The target is a ferritin from Actinomycetes, a member of the iron-storage protein family. The site is a largely helical, glutamate-rich surface with some hydrophobic side chains and an adjoining loop.

Target sequence: MKMSEDLEVGFGRQITREFGSAMLYRQLAIELELRDLPGMASWMRAHATEELGHADRLIAHLVARGNHPLIGDITVPSIKADNVTELFEIALEAEQEISEAIRELYRLAEEQGDIDSRPTIDWFISEQIEEEDTVGEIVGRLRMVEEDGSGLLRIDAELASSGA

The binder is a 122-residue nanobody, starting from: QVQLQESGGGLVQAGGSLRLSCAAAGRTSSIRAIGWFRQAPGKEREFVGTMGWYLGATYYADSVKGRFIISRDNAKNTVYLQMNSLKPEDTAVYYCAAKVLSRSRSGEYDYWGQGTQVTVSS

The two are predicted to dock like this:
């Protein structure tokens, strides 16, 4: 059964946000590469790929329901960061934006009486808890080293080996 | 430090529209989100809406959802609150507020504007 037009628009906006998140992670990877931190940059690129998978999961739900997903305009924000910790704080803030948008999508689906979207939205709710936890941990460790070169290189090496 | 300045308030008849501006200055690179709040006489300040800085995700209070729209001009570091279909109960002092880069999990906003009066007459 097709979802309502309002919910379809809501999902379309979320698909666009997930693609926007992928582009943000790619830009963050560039910023880290320019700072000679290729392990961190690689981690960002892997995470960008995961965000594309998030967009695909939402698209698959709409297509399976006979709806027509539309990808909207994507703007990659200008990244201004004084240090490495701030680059990861930007990633954390973006994850928090996504988490709130997923909660709004949940409320819209409830408002529209759309039960069939519950498994998909529930998956994202759980995924966002993990995303915030993962990025938050990295931010915490970066704050601990306080931009010390040895500490940054250690975290860079760890992130290179862990991948996404 | 971030400085915020609201403008665009005034008197408008019920059913009318008004657009508020929130201009940000100072260390604007640290801004995580801009929120709009309002406070009517004798009431607690209430949340109106917020916009995430990086992905532009918006969230609105139920009382204004569908009538108010937050947008921004990246070139001017300015966030707008477009208020449509205004009602007398929308009368309040409107504040913009900024969250800055922080690991805080609270809904607290770190910097506040001075406020702009919106009055909606019957």
């Amino acid at each position: 059964m097709k979802m309502s037009e309002d919910l379809e628009v809501g999902f379309g906006r979320q698909i666009t946000r997930e693609f926007g998140s992928a582009m943000l992670y790619r830009q963050l990877a560039i910023e880290l590469e320019l700072r000679d931190l290729p392990g961190m940059a690689s981690w960002m690129r892997a995470h960008a790929t995961e965000e594309l998978g998030h967009a695909d999961r939402l698209i698959a739900h709409l297509v399976a329901r006979g709806n027509h997903p539309l990808i909207g305009d994507i703007t990659v924000p200008s990244i201004k960061a004084d240090n490495v910790t701030e680059l990861f704080e930007i990633a954390l803030e973006a994850e928090q934006e996504i988490s709130e948008a997923i909660r709004e999508l949940y409320r819209l689906a409830e408002e529209q009486g759309d039960i069939d979207s519950r498994p998909t939205i529930d998956w994202f709710i759980s995924e966002q808890i993990e995303e915030e936890d993962t990025v938050g941990e990295i931010v915490g460790r970066l704050r601990m080293v306080e931009e010390d070169g040895s500490g940054l290189l250690r975290i860079d090496a760890e992130l290179a080996s862990s991948g996404a | 430090q971030v400085q915020l300045q609201e403008s665009g308030g005034g008197l408008v008849q019920a059913g009318g529209s008004l657009r508020l501006s929130c201009a940000a200055a100072g260390r604007t690179s640290s801004i995580r989100a801009i929120g709009w709040f309002r406070q009517a006489p004798g009431k607690e300040r209430e949340f109106v809406g917020t916009m995430g800085w990086y992905l532009g995700a918006t969230y609105y209070a139920d009382s204004v959802k569908g009538r108010f729209i937050i947008s921004r001009d990246n070139a001017k570091n300015t966030v707008y609150l477009q208020m449509n279909s205004l009602k007398p109960e929308d009368t309040a002092v409107y504040y913009c507020a900024a969250k800055v880069l922080s690991r805080s999990r609270s809904g607290e906003y770190d910097y506040w504007g001075q406020g702009t009066q919106v009055t909606v007459s019957s």

All structures and outcomes here are computational predictions, and none comes from an assay. Numbering runs sequentially along each chain rather than following an antibody scheme.

At the outset, the binder's CDR2 makes backbone hydrogen bonds to ferritin's Glu97, while CDR1 reaches its Lys80 and Glu93, and CDR3 its Glu89 and Arg143. Each round makes replacements in the template, meaning the best binder so far.

## Round 1: positions 101 and 102

The predicted verdict on p.Leu101Ile with p.Ser102Gly is essentially unchanged binding. In the template, Leu101 rests against target Glu89, and Ser102 only grazes target Glu93 and Arg143. The variant cannot be placed reliably, so contacts do not explain the tie. The template stays.

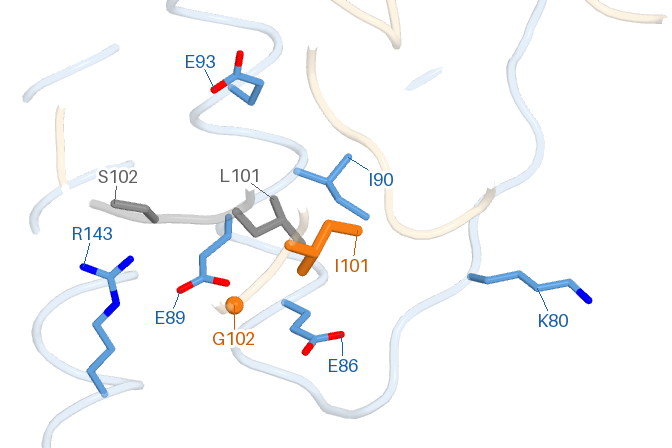
Replacements p.Leu101Ile and p.Ser102Gly near target Glu89, Glu93 and Arg143, with old side chains gray, new ones orange and target residues blue. In every panel, a dashed line is a polar contact in that particular model; some don't hold up in repeat predictions, and the text doesn't count them.

## Round 2: position 55

Judged against the template, the p.Leu55Lys variant's modelled hold is looser. Binder Leu55 nestles among target Ser21, Ala94, Glu97 and Ile98. The lysine's placement is uncertain, but burying a charge in this partly nonpolar spot is probably costly, despite the acidic surroundings. Leucine is kept.

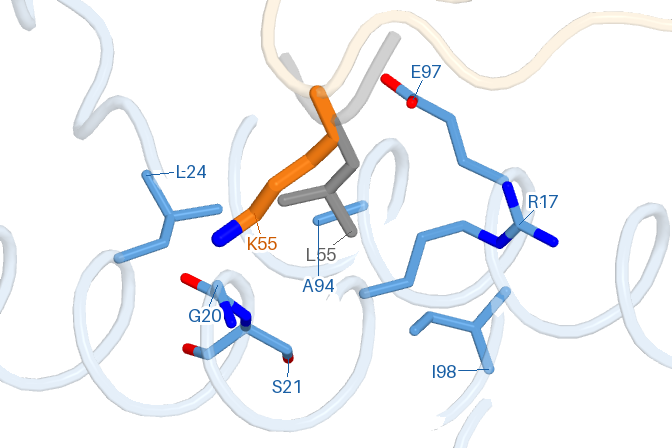
p.Leu55Lys, overlaid on the template's pose, with target Ser21, Ala94, Glu97 and Ile98.

## Round 3: positions 59 and 101

Together, p.Tyr59Phe and p.Leu101Arg leave the predicted hold tighter than the template's. Binder Tyr59 touches target Glu104, whereas phenylalanine, lacking the hydroxyl, also meets target Glu100 and Ala101. Binder Arg101 keeps leucine's contact with target Glu89, adds Glu93 and forms salt bridges to both. A long cationic side chain suits that acidic pair, though neither replacement is tested alone. Both enter the template.

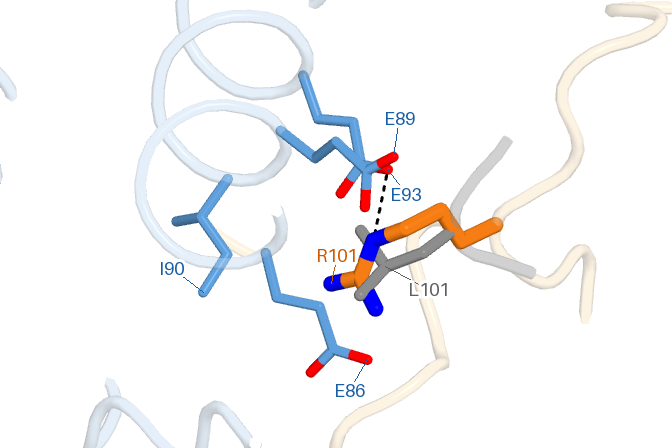
p.Leu101Arg beside target Glu86, Glu89, Ile90 and Glu93.

## Round 4: position 101

The binder is modified through p.Arg101Met, and its computed affinity holds about steady. Methionine gives up both salt bridges but still lies against target Glu89 and Glu93, and adds Ile90. Binder Arg103 also loses its contact with the like-charged target Arg143. Extra nonpolar contact and less repulsion may offset the lost charge pairing. The template retains arginine.

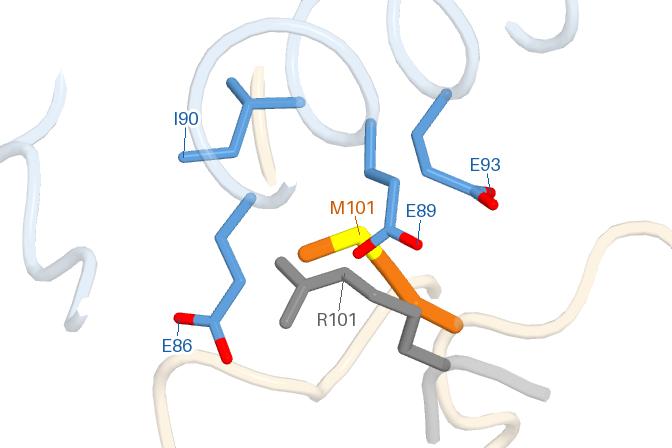
p.Arg101Met with target Glu89, Ile90 and Glu93.

## Round 5: positions 52 and 57

Against ferritin, the form carrying p.Gly52Arg and p.Ala57Glu is predicted to perform far worse than the template. Both original residues sit at the edge of target Glu97, with the alanine also brushing target Arg17. No dependable pose emerges for the variant. Arginine may crowd the loop, or the new glutamate may repel ferritin's acids. Neither is kept.

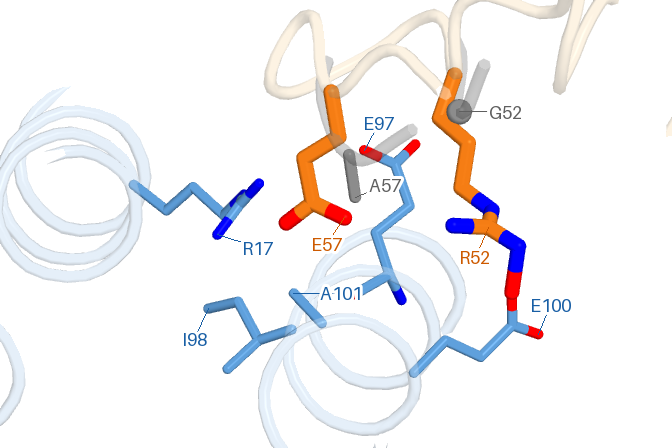
p.Gly52Arg and p.Ala57Glu near target Arg17, Glu97 and Ala101.

## Round 6: positions 29 and 54

With p.Ser29Asn and p.Tyr54His, affinity is estimated to be higher than the template's. Binder Asn29 touches target Lys80, as serine does. Binder His54 preserves tyrosine's contacts with target Ile90 and Glu93 and its backbone bond to Glu97, while adding a hydrogen bond to Glu93.

Elsewhere, binder Ala57 settles against target Glu97, binder Trp53 loses its backbone bond to that residue, and binder Lys65 loses a salt bridge to target Glu104. The histidine's new bond may help, but the gain belongs to the pair, and both carry forward.

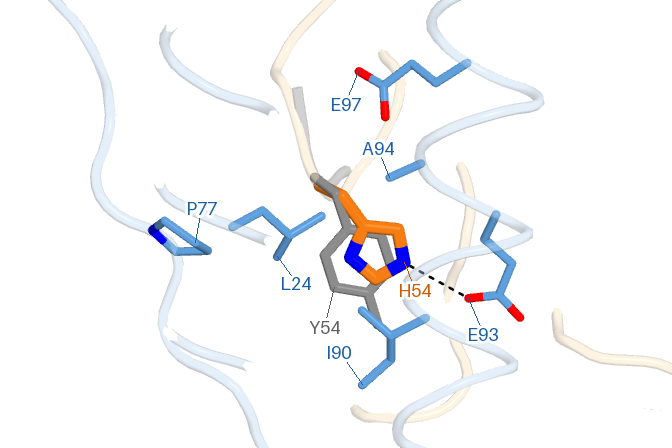
p.Tyr54His among target Ile90, Glu93, Ala94 and Glu97.

## Round 7: position 101

The computed verdict on p.Arg101Asn is sharply reduced binding. The template's arginine bridges target Glu89 and Glu93, and the variant has no trustworthy placement. Lost charge is unlikely to be the whole story, given methionine's earlier tie. Short, polar asparagine probably supplies neither salt bridges nor comparable packing. Arginine stays.

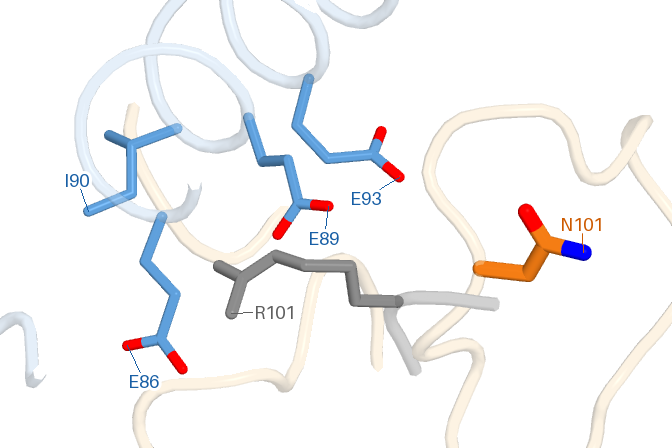
p.Arg101Asn alongside target Glu89, Ile90 and Glu93.

## Round 8: position 27

Judged against the template, the p.Arg27Lys variant's expected hold is neither firmer nor looser. Binder Arg27 forms salt bridges with target Asp82 and Glu86, while lysine finds no lasting partner. Those bridges apparently contribute little, as is common for charge pairs exposed to water. The template is unchanged.

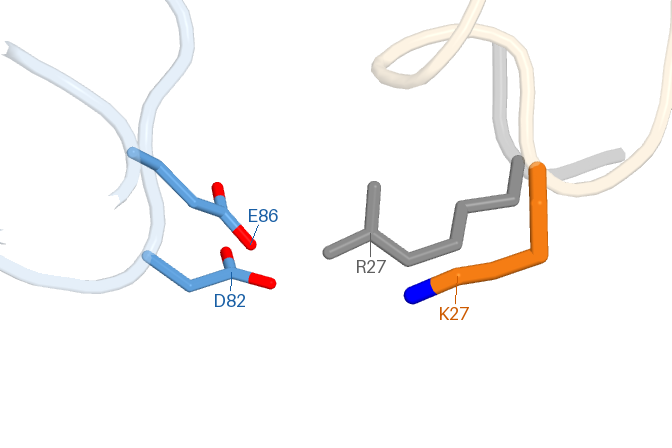
p.Arg27Lys with target Asp82 and Glu86.

## Round 9: position 55

The replacement p.Leu55Gln leaves the modelled hold much looser than the template's. Glutamine is roughly leucine's size, but its amide is probably a poor partner for target Ala94 and Ile98. Its own contacts cannot be assigned with confidence. Taken with the lysine result, this suggests a need for hydrocarbon here, and leucine remains.

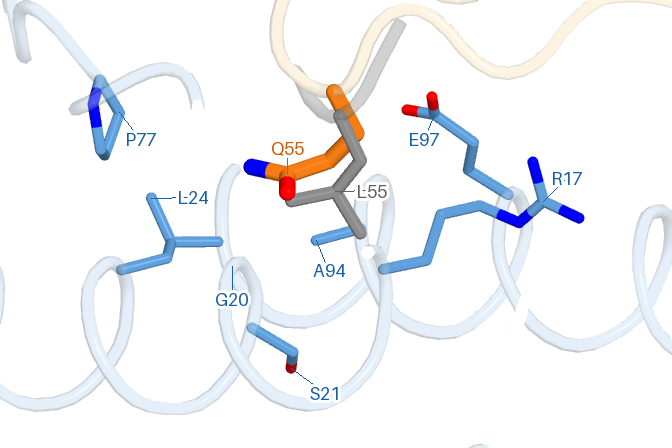
p.Leu55Gln, superimposed on the template's pose, near target Ser21, Leu24, Ala94 and Glu97.

## Round 10: positions 101 and 105

The binder is altered through p.Arg101Met and p.Arg105Ile, and its predicted affinity falls steeply. Binder Arg101 pairs with target Glu89 and Glu93, but binder Arg105 has no stable target contact, and the variant's pose is unresolved. Methionine alone ties in round 4, which casts suspicion on Ile105 or on removing two positive charges opposite an acidic surface. However, the template has changed since then, so the cause remains open. Both are dropped.

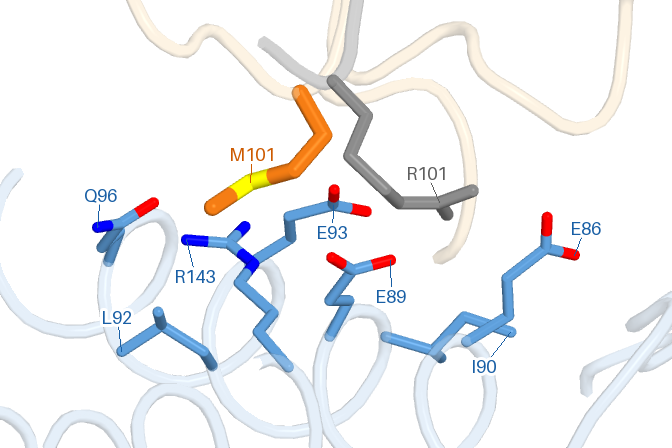
p.Arg101Met, overlaid on the template's pose, with target Glu89, Glu93 and Arg143.

## Round 11: positions 58 and 101

Against ferritin, the p.Thr58Trp and p.Arg101Asn form is expected to perform far worse than the template. Binder Thr58 makes no persistent contact, whereas replacing Arg101 removes the partner of target Glu89 and Glu93. The new arrangement is uncertain. Asparagine alone already produces a large drop, so all we learn about tryptophan is that it offers no rescue. Neither is adopted.

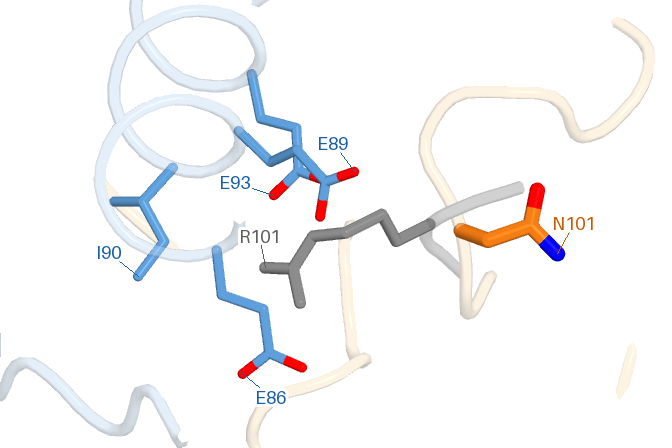
p.Arg101Asn near target Glu86, Glu89 and Glu93.

## Round 12: positions 55 and 57

With p.Leu55Thr and p.Ala57Val, affinity is estimated to be far below the template's. Binder Leu55 occupies the patch around target Ala94 and Ile98, while binder Ala57 lies against target Arg17 and Glu97. The variant cannot be positioned reliably. Smaller, more polar threonine may fill leucine's space poorly, although this round alone cannot separate the replacements. The template stands.

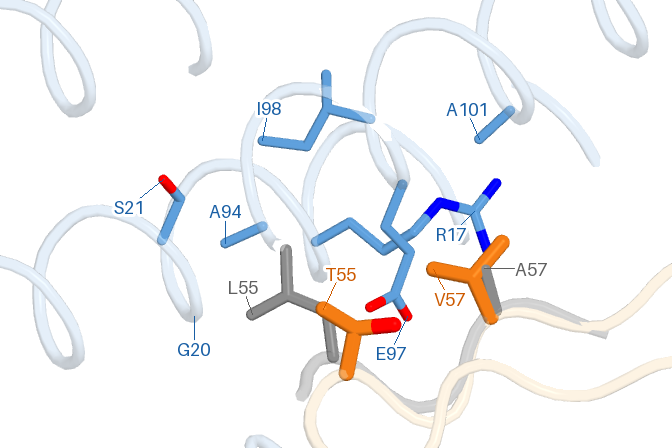
p.Leu55Thr and p.Ala57Val, laid over the template's pose, with target Arg17, Ala94, Ile98 and Ala101.

## Round 13: position 57

The predicted verdict on p.Ala57Val alone is greatly improved binding. Valine keeps alanine's contact with target Arg17 and reaches target Ala101. It gives up packing and a backbone bond with target Glu97, while binder Trp53 regains its own bond there. The two extra methyl groups plausibly fill a small gap. Valine joins the template, and threonine becomes the likely culprit in round 12.

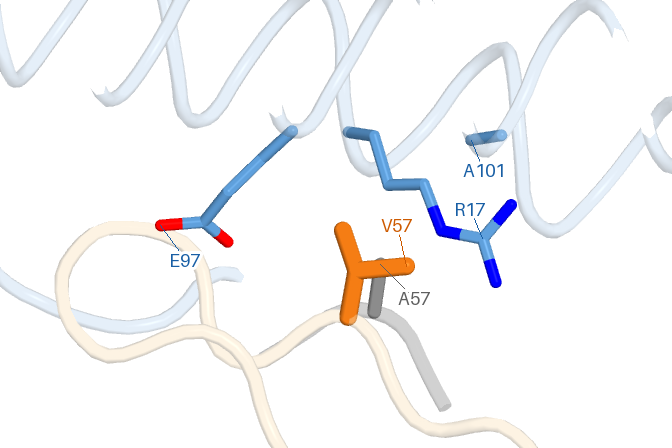
p.Ala57Val beside target Arg17, Glu97 and Ala101.

## Round 14: positions 55 and 107

Judged against the template, the variant with p.Leu55Ile and p.Gly107Asp has a firmer computed hold. Isoleucine retains target Ser21, Ala94, Glu97 and Ile98 as neighbours, trading Leu24 for Arg17. Binder His54 gains contact with target Ala94, and binder Val57 gains a backbone bond to target Glu97, while binder Arg32 loses its hydrogen bond to target Gln96.

Binder position 107 has no consistent target contact before or after. Repacking around isoleucine is a reasonable explanation, but an indirect effect of aspartate cannot be excluded. Both are kept.

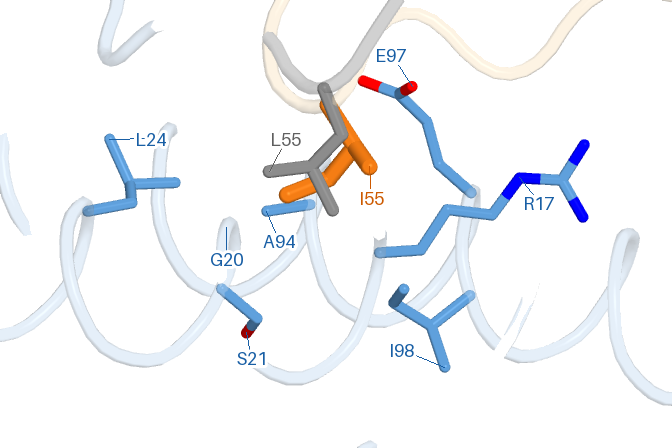
p.Leu55Ile among target Arg17, Ser21, Leu24, Ala94 and Ile98.

## Round 15: positions 52 and 53

Combined, p.Gly52His and p.Trp53His leave the predicted hold far looser than the template's. Binder His52 presses on target Glu97, which glycine only skims, but binder positions 53 and 57 lose their backbone bonds to it. A hydrogen bond from binder Asn29 to target Asp82 also disappears. As in round 5, bulk at position 52 may disturb the loop, though losing tryptophan could matter too. Neither carries forward.

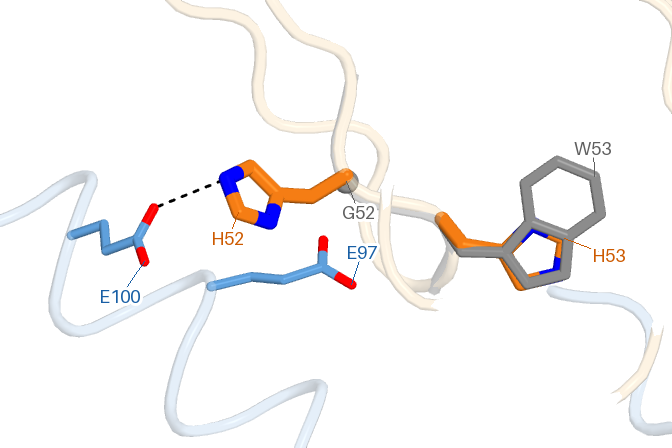
p.Gly52His and p.Trp53His with target Glu97 and Glu100.

## Round 16: positions 54 and 57

The binder is changed through p.His54Gln and p.Val57Tyr, and its modelled affinity falls. Glutamine reproduces histidine's contacts, including the hydrogen bond to target Glu93. Tyrosine extends to target Glu100 and Glu104 and keeps the backbone bond to Glu97, but no longer packs against it. Meanwhile, binder Phe59 loses contact with target Glu100. The larger ring may compete with Phe59 for space, though neither replacement is isolated. The template stays.

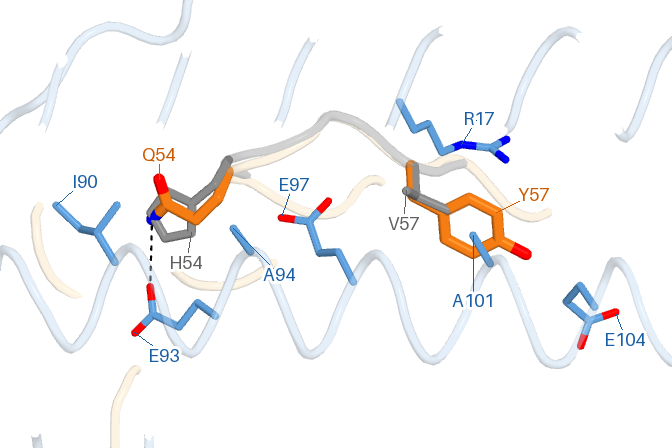
p.His54Gln and p.Val57Tyr near target Arg17, Glu93, Glu97 and Glu104.

## The resulting design

The best design overall comes from round 14 and is predicted to bind far better than the start, with a confidently modelled interface. It carries p.Ser29Asn, p.Tyr54His, p.Leu55Ile, p.Ala57Val, p.Tyr59Phe, p.Leu101Arg and p.Gly107Asp.

Final sequence: QVQLQESGGGLVQAGGSLRLSCAAAGRTNSIRAIGWFRQAPGKEREFVGTMGWHIGVTFYADSVKGRFIISRDNAKNTVYLQMNSLKPEDTAVYYCAAKVRSRSRSDEYDYWGQGTQVTVSS

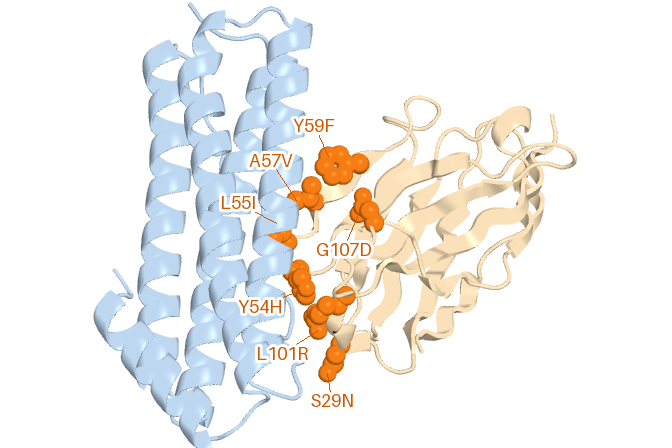
The whole final complex, with ferritin pale blue, the binder pale orange and side chains that differ from the start as orange spheres.

## What this ferritin wants

The predictions favor a CDR2 whose backbone, at positions 53 to 57, hydrogen-bonds to target Glu97. Within that loop, they prefer leucine or isoleucine at 55 and a compact hydrophobe at 57, where valine gives the only gain traced to a single replacement. Binder His54, bonding to target Glu93, and Phe59, lying against target Glu100 and Glu104, each belong to a favored pair. At binder position 101, they favor a side chain long enough to reach target Glu89 and Glu93: arginine, or methionine in an earlier template.

They argue against polar or charged residues at binder position 55 and asparagine at 101. On weaker evidence from paired replacements, they also favor keeping the binder's Gly52, Trp53 and Arg105, and avoiding glutamate or tyrosine at 57.